Fitting an antibody to a greasy, charged patch on an anti-sigma-factor antagonist

Exposed valines and a methionine sit beside aspartates and an arginine on this anti-sigma-factor antagonist from Methanomicrobiaceae. A binder has to cover the greasy side chains without stranding the charges, which need polar partners once water is pushed away.

Target sequence: MNIMEINRKKSEPAEIIMVKGRIDAQNSSILDENLKEAIKSGSGKIIINMNEVDYISSSGLRVMLSALKTVRLSGGDIKLSGLKPFVMDVFVVSGFNSIFDIHGSENEALSDFIK

Starting antibody Fv: VH: QVQLVQSGAEVKKPGSSVKVSCKASGYTFTSSQISWVRQAPGQGLEYLGIIAPRIGIINYNEKFKGRVTITADKSTSTAYMELSSLRSEDTAVYYCARHVLSKYEPTIVMDVWGQGTMVTVSS VL: DVVMTQSPLSLPVTLGQPASISCRSSQSLLYSGRPSYLYWFQQRPGQSPRRLIYKVSNRASGVPDRFSGSGSGTDFTLKISRVEAEDVGVYYCMQSLPIPYTFGQGTKLEIK

In silico complex, binder last:
């Protein structure tokens, strides 16, 4: 069965978390662990690249919101990039497009951190 | 030209239902979202809910406790709002409004409104 | 639900003079350092609402530059630098951060 894949890379000044596949109730803990690890390692500037995310559940949304709250308490931010139309619709209907800083590309999100 | 054209005024009895339509034109219907807002006579605006027509997902204002049903028909580029178990306090003008995502943030909310549909609930 | 409180509720203004409308939210509209998601709408007599301002201070397309918005946190202001006859109507603020979206009660602007 298709599973969620996560890869991490450092692209100064941000850490980029690249997610592929479906973010659902069964695998959202993996995303949670990766975000917590990035925050603990001192990454205050995180980009979640969602170019290859086909689906996100309410559990996935809650994981992302929790990480955003944690990072912002320390003066950082989490930016999102590359939301597919289906995922963007979920964000808009849930009001999450007003909470997250969403960019069309990873490079735009990174540039916004540098400004 | 982007337009949202709503169905005509309705007079309803308490306990019945009303279904208001909102036909979109001048843009790709599935590329935006439609929300519903009402305005009682002489009163302010009240949000009812939102639909993303591409995938049919909906968020309702919980105040209406399952009385509101929002749907969309992609083949006719039309959104619908149905309010059931009507009461006199549901007398209002009902509006649909479009949401547009801004490339540069923030999301541009309710950039185009329908002309409104008067629903009168009287015995 | 976030309560949006506008003042004044009635605003008589002389043509050509400035007008100012206040909007206060029952809780901060900032989410951990992000800008407030506050909007202003105008409803002329007999018409549908029209968006004026989004994200506190950004004018919507086609809105004259005599309209401006400002504020942060819980306190927001819409200003009209020189009121014209076409500005008569009711003005609403709205927040979109927590669902449900909520509106202020409206401010009726009239020419005196």

Every structure and binding change here is a computational prediction, not an observation. Numbering runs sequentially along each chain. Antibody residues are marked heavy or light, and unmarked residues belong to the target. Each mutant is built on, and compared with, the best design so far: the incumbent.

1. The heavy E105Y/light G33K mutant is predicted to grip the target far more tightly, and becomes the incumbent. Neither position makes a steady contact before or after. Elsewhere, the light S96 backbone gains a hydrogen bond to S98, light S32 leaves R72, and light R34 escapes R72's like charge. A more positive binder may suit nearby acidic residues, but neither mutation can be credited alone.

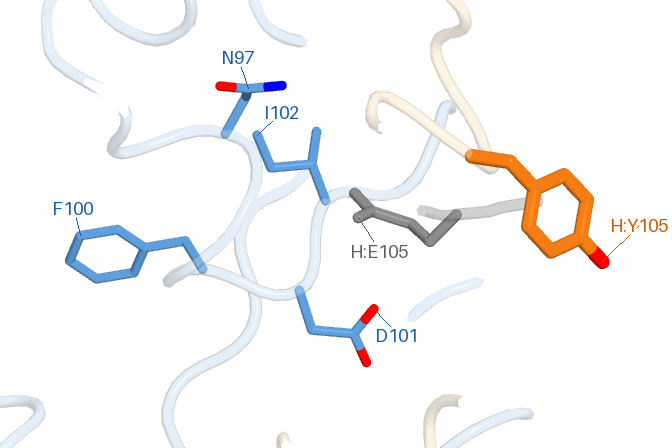
Heavy E105Y near N97, F100, D101 and I102, with the old side chain gray, the new one orange and target residues blue. Dashes in these pictures mark polar contacts in a single prediction; the description keeps to bonds found in a majority of the models.

2. For light L97D, modelled binding shows a large loss against the incumbent. The CDR-L3 leucine rests against S98, whereas the mutant has no reliable pose. Placing a carboxylate here probably costs too much hydration.

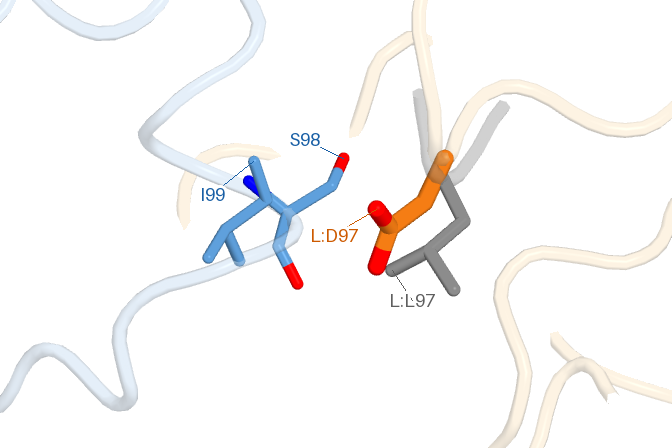
Light L97D laid onto the incumbent's pose, beside S98 and I99.

3. Heavy A52M/heavy L101I sharply decreases predicted affinity. The CDR-H2 alanine touches only D89, while methionine also meets F86, V90 and V93 in a different pose. In CDR-H3, heavy 101 trades M88 for F86. Methionine may be too large for the original fit, though either mutation could be responsible.

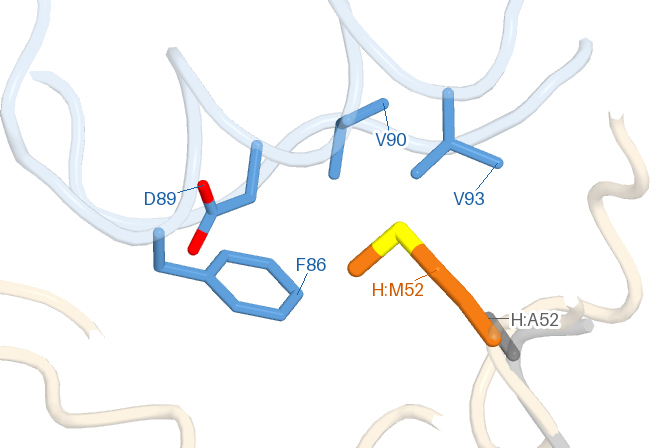
Heavy A52M with F86, D89, V90 and V93, the old binder laid onto the new pose.

4. Next is heavy I57R/light Y31D. Computed binding is essentially unaffected, and the incumbent stays. Arginine only grazes V90 and V93, which the CDR-H2 isoleucine covers, and the CDR-L1 aspartate gives up the tyrosine's contacts with R72 and I99. Heavy I55 reaching V90, and heavy R54 bonding to the P85 backbone, may compensate.

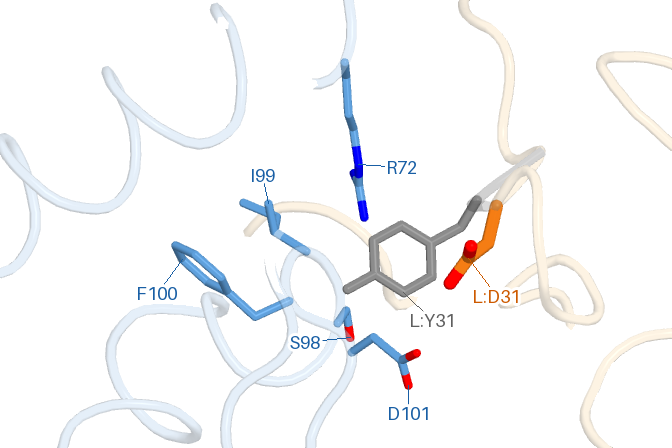
Light Y31D near R72, S98 and I99.

5. The heavy R54K/light R34H form is expected to hold the target far less tightly. In the incumbent, heavy R54 lies along P85 and F86 and forms a salt bridge with D89, while light R34 pairs with D101 and D112. With both arginines replaced, no dependable pose emerges.

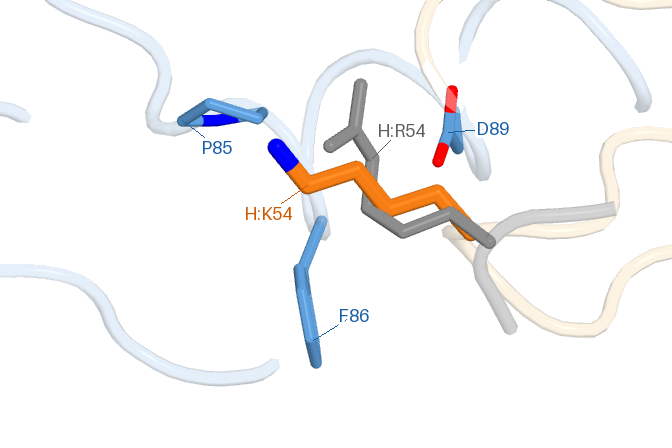
Heavy R54K laid onto the incumbent's pose, with P85, F86 and D89.

6. For heavy R54K alone, the predicted result is again a large loss of binding, with no convincing pose. Lysine keeps the charge, so this CDR-H2 position seems to need arginine's flat guanidinium group, which can both lie against neighbours and hydrogen-bond to D89.

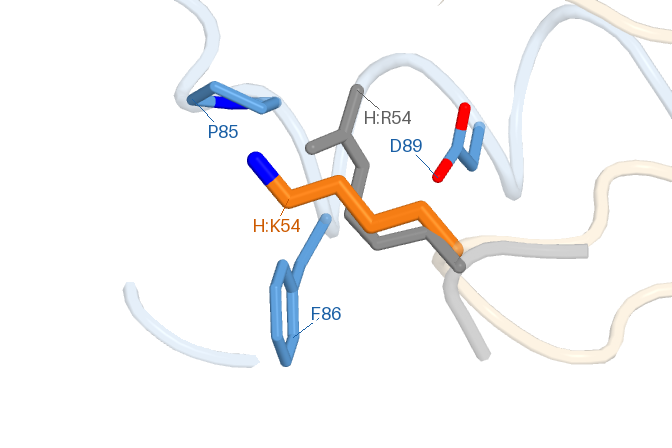
Heavy R54K alone, placed on the incumbent's pose beside P85, F86 and D89.

7. Heavy A52R/heavy Y104N greatly lowers computed affinity. The alanine sits against D89 and the CDR-H3 tyrosine against G104 and E108, but the mutant cannot be placed with confidence. Arginine would complement D89 in charge, yet like methionine it may not fit. Its effect is not isolated here.

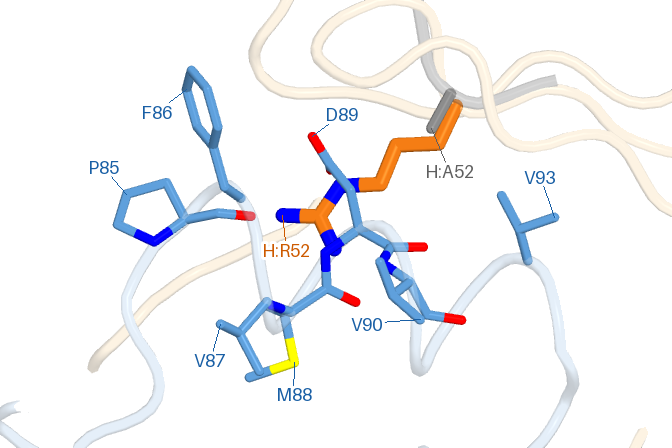
Heavy A52R laid onto the incumbent's pose, near F86, D89, V90 and V93.

8. With heavy Y104H/light Y37S, predicted binding is about unchanged, and the incumbent remains. Histidine loses G104 and just brushes E108, while the CDR-L1 serine keeps little of the tyrosine's contact with S98. Backbone hydrogen bonds to N97 and S98 also go. Neither tyrosine looks essential.

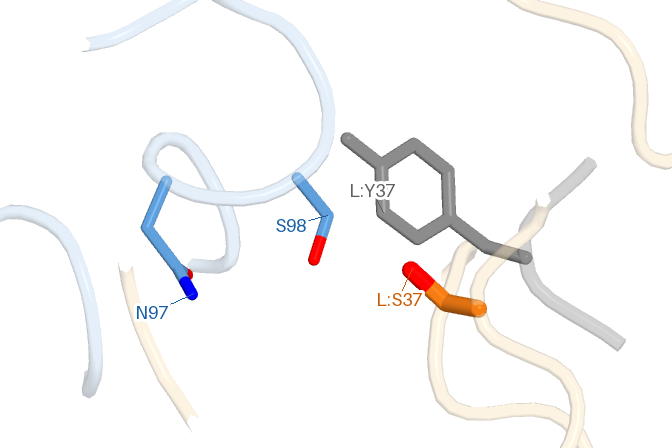
Light Y37S beside N97 and S98.

9. The heavy I57W/heavy Y104L mutant is modelled to grip less tightly. In a different pose, tryptophan leaves V90 and V93 for L65, S94, F96 and I99, bonding to the S94 backbone. Leucine loses the tyrosine's hold on G104 and E108. The bulky indole may be finding its new partners at the expense of the overall fit.

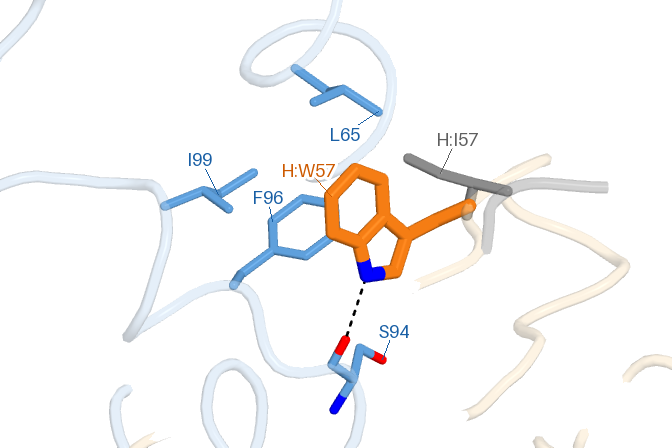
Heavy I57W with L65, S94, F96 and I99, the old binder laid onto the new pose.

10. For heavy L101F/light L97D, computed binding falls far below the incumbent's. The leucines touch M88 and S98 respectively, and the mutant has no trustworthy pose. Light L97D does similar damage alone, so this says little about the phenylalanine.

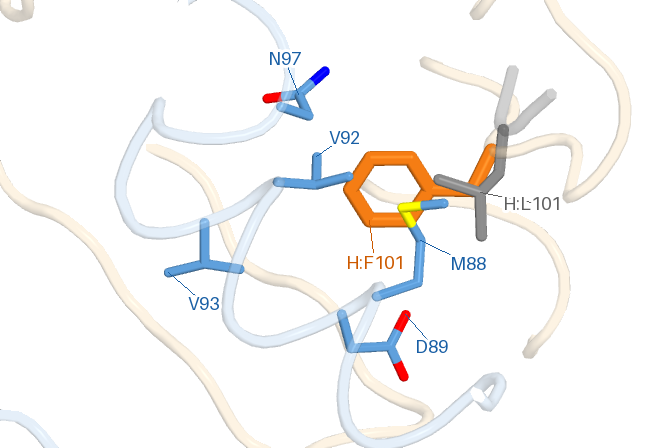
Heavy L101F laid onto the incumbent's pose, near M88, V92 and N97.

11. Heavy Q33M decreases predicted affinity. The CDR-H1 glutamine hydrogen-bonds to D89 and touches V92, while methionine reaches only V93. The pose shifts, heavy I50 loses V93, and heavy P106 loses its backbone bond to N97. Depriving D89 of a donor is a likely cause.

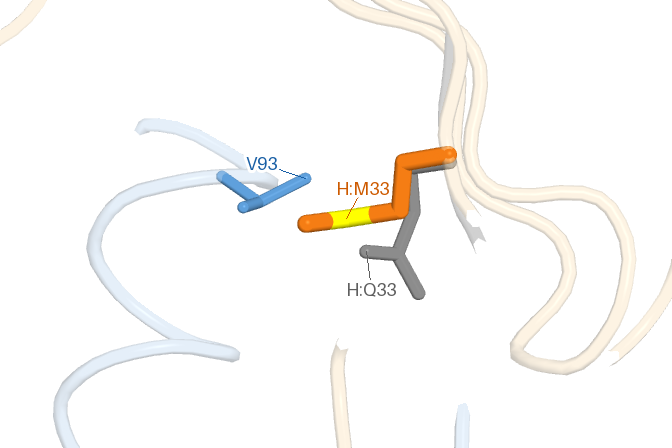
Heavy Q33M with V93, the old binder laid onto the new pose.

12. Next is heavy T30F/heavy N59W. Modelled binding is greatly diminished, and the pose is uncertain. In the incumbent, heavy T30 in CDR-H1 has no steady contact, while heavy N59 in CDR-H2 touches V93. Crowding by tryptophan is plausible, but the mutations are not separated.

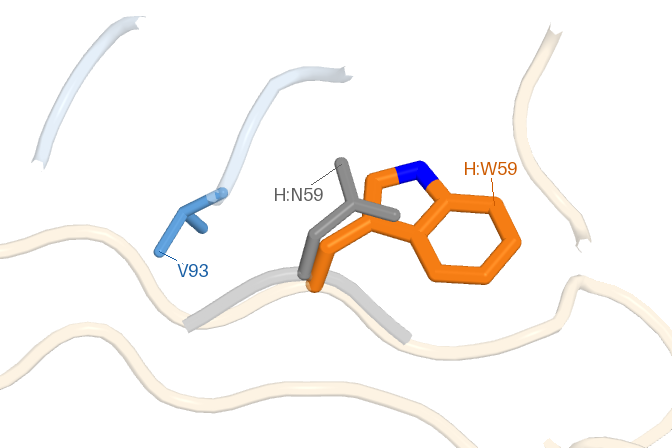
Heavy N59W laid onto the incumbent's pose, beside V93.

13. The heavy Q33Y form is predicted to grip far more tightly, and becomes the incumbent. Tyrosine keeps the D89 hydrogen bond and V92 contact, and also presses against D89. As the pose shifts, heavy N59 bonds to the V93 backbone, and heavy T107 and the heavy Y105 backbone bond to N97. Backbone bonds from heavy P106 and light S96 are lost. A donor on a broad ring appears to serve both sides of this patch's chemistry.

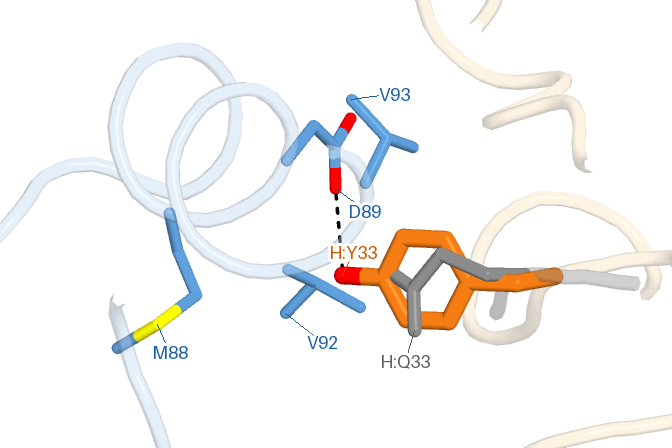
Heavy Q33Y with M88, D89, V92 and V93.

14. For heavy Y33H, the computed result is a large loss of binding. Histidine still bonds to D89 and touches V92, but no longer lies against D89. The pose shifts, taking heavy I57 off V90 and heavy Y105 off H103 and G104. Tyrosine's reach and surface seem to matter beyond the hydrogen bond.

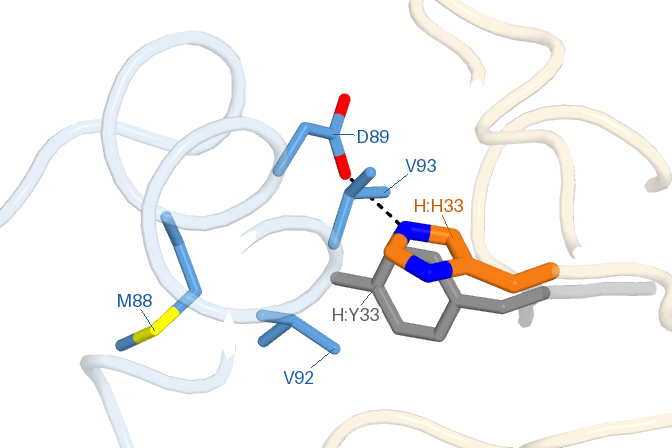
Heavy Y33H with M88, D89, V92 and V93.

15. Heavy Y105R leaves predicted affinity about the same and is not kept. The CDR-H3 tyrosine by now touches M88, I102, H103 and G104, whereas arginine forms a salt bridge with D101. Heavy Y104 takes over I102, H103 and G104, which may help even the trade.

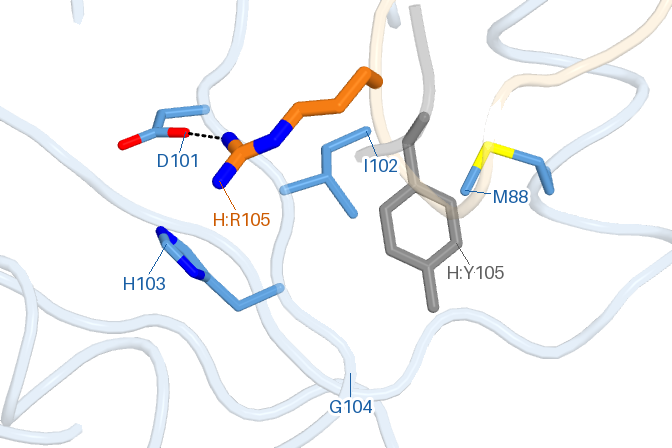
Heavy Y105R with M88, D101, I102, H103 and G104.

16. With heavy I58T/heavy P106L, modelled binding is enhanced, and this mutant becomes the incumbent. The CDR-H2 threonine grazes V93, where isoleucine has no steady contact. The CDR-H3 leucine brushes S98 as well as proline's neighbour N97. Clearer gains lie in CDR-L1: light S32 makes a backbone hydrogen bond with R72, light K33 meets D77, and light R34 rests on R72. The pair may act indirectly, by resettling the loops.

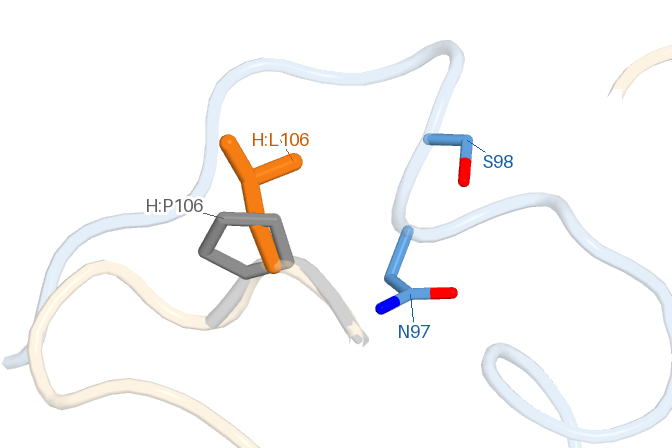
Heavy P106L beside N97 and S98.

17. The heavy L101F/light K33N mutant is expected to grip less tightly. Phenylalanine touches M88 and V92 just as leucine does. Asparagine loses lysine's contacts with R72 and D77, light S32 loses its bond to R72, and light R34 leaves R72 and I99. That points toward CDR-L1 without clearing the phenylalanine.

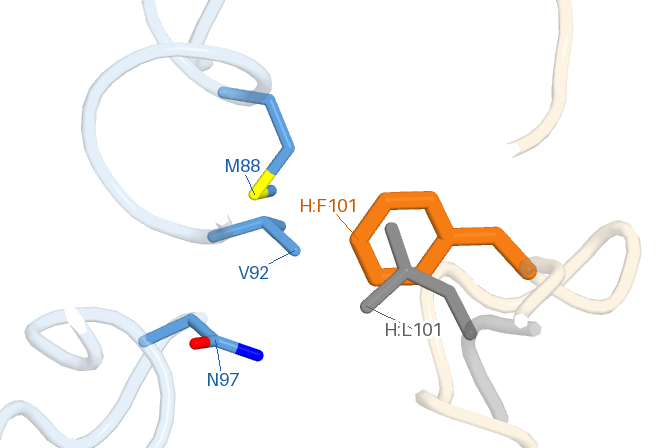
Heavy L101F with M88, V92 and N97.

The best design overall is mutant 16, predicted to bind far better than the start and in a confident pose. It carries heavy Q33Y/I58T/E105Y/P106L and light G33K.

Final sequence: VH: QVQLVQSGAEVKKPGSSVKVSCKASGYTFTSSYISWVRQAPGQGLEYLGIIAPRIGITNYNEKFKGRVTITADKSTSTAYMELSSLRSEDTAVYYCARHVLSKYYLTIVMDVWGQGTMVTVSS VL: DVVMTQSPLSLPVTLGQPASISCRSSQSLLYSKRPSYLYWFQQRPGQSPRRLIYKVSNRASGVPDRFSGSGSGTDFTLKISRVEAEDVGVYYCMQSLPIPYTFGQGTKLEIK

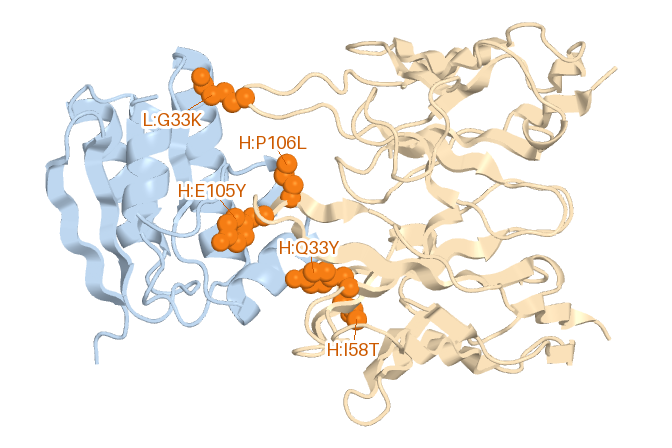
The final complex, with the target pale blue, the binder pale orange and side chains that differ from the start as orange spheres.

The predictions favor a binder that surrounds D89 with side chains able to both hydrogen-bond and pack: tyrosine at heavy 33 and arginine at heavy 54, with a small alanine at heavy 52. Around them, hydrophobic heavy I50, I55, I57 and L101 cover the target's F86, M88, V90, V92 and V93, while polar heavy N59 and heavy T107 bond to the V93 backbone and N97. On the light chain, the favored design sets leucine at light 97 against S98 and I99, with long basic side chains at light 33 and 34 reaching D77 and D101. Heavy 105 accepts tyrosine or arginine.

The predictions argue against lysine at heavy 54, methionine or histidine at heavy 33, and aspartate at light 97. Very bulky replacements at heavy 52, 57 and 59 also look risky, though that evidence comes only from paired mutations.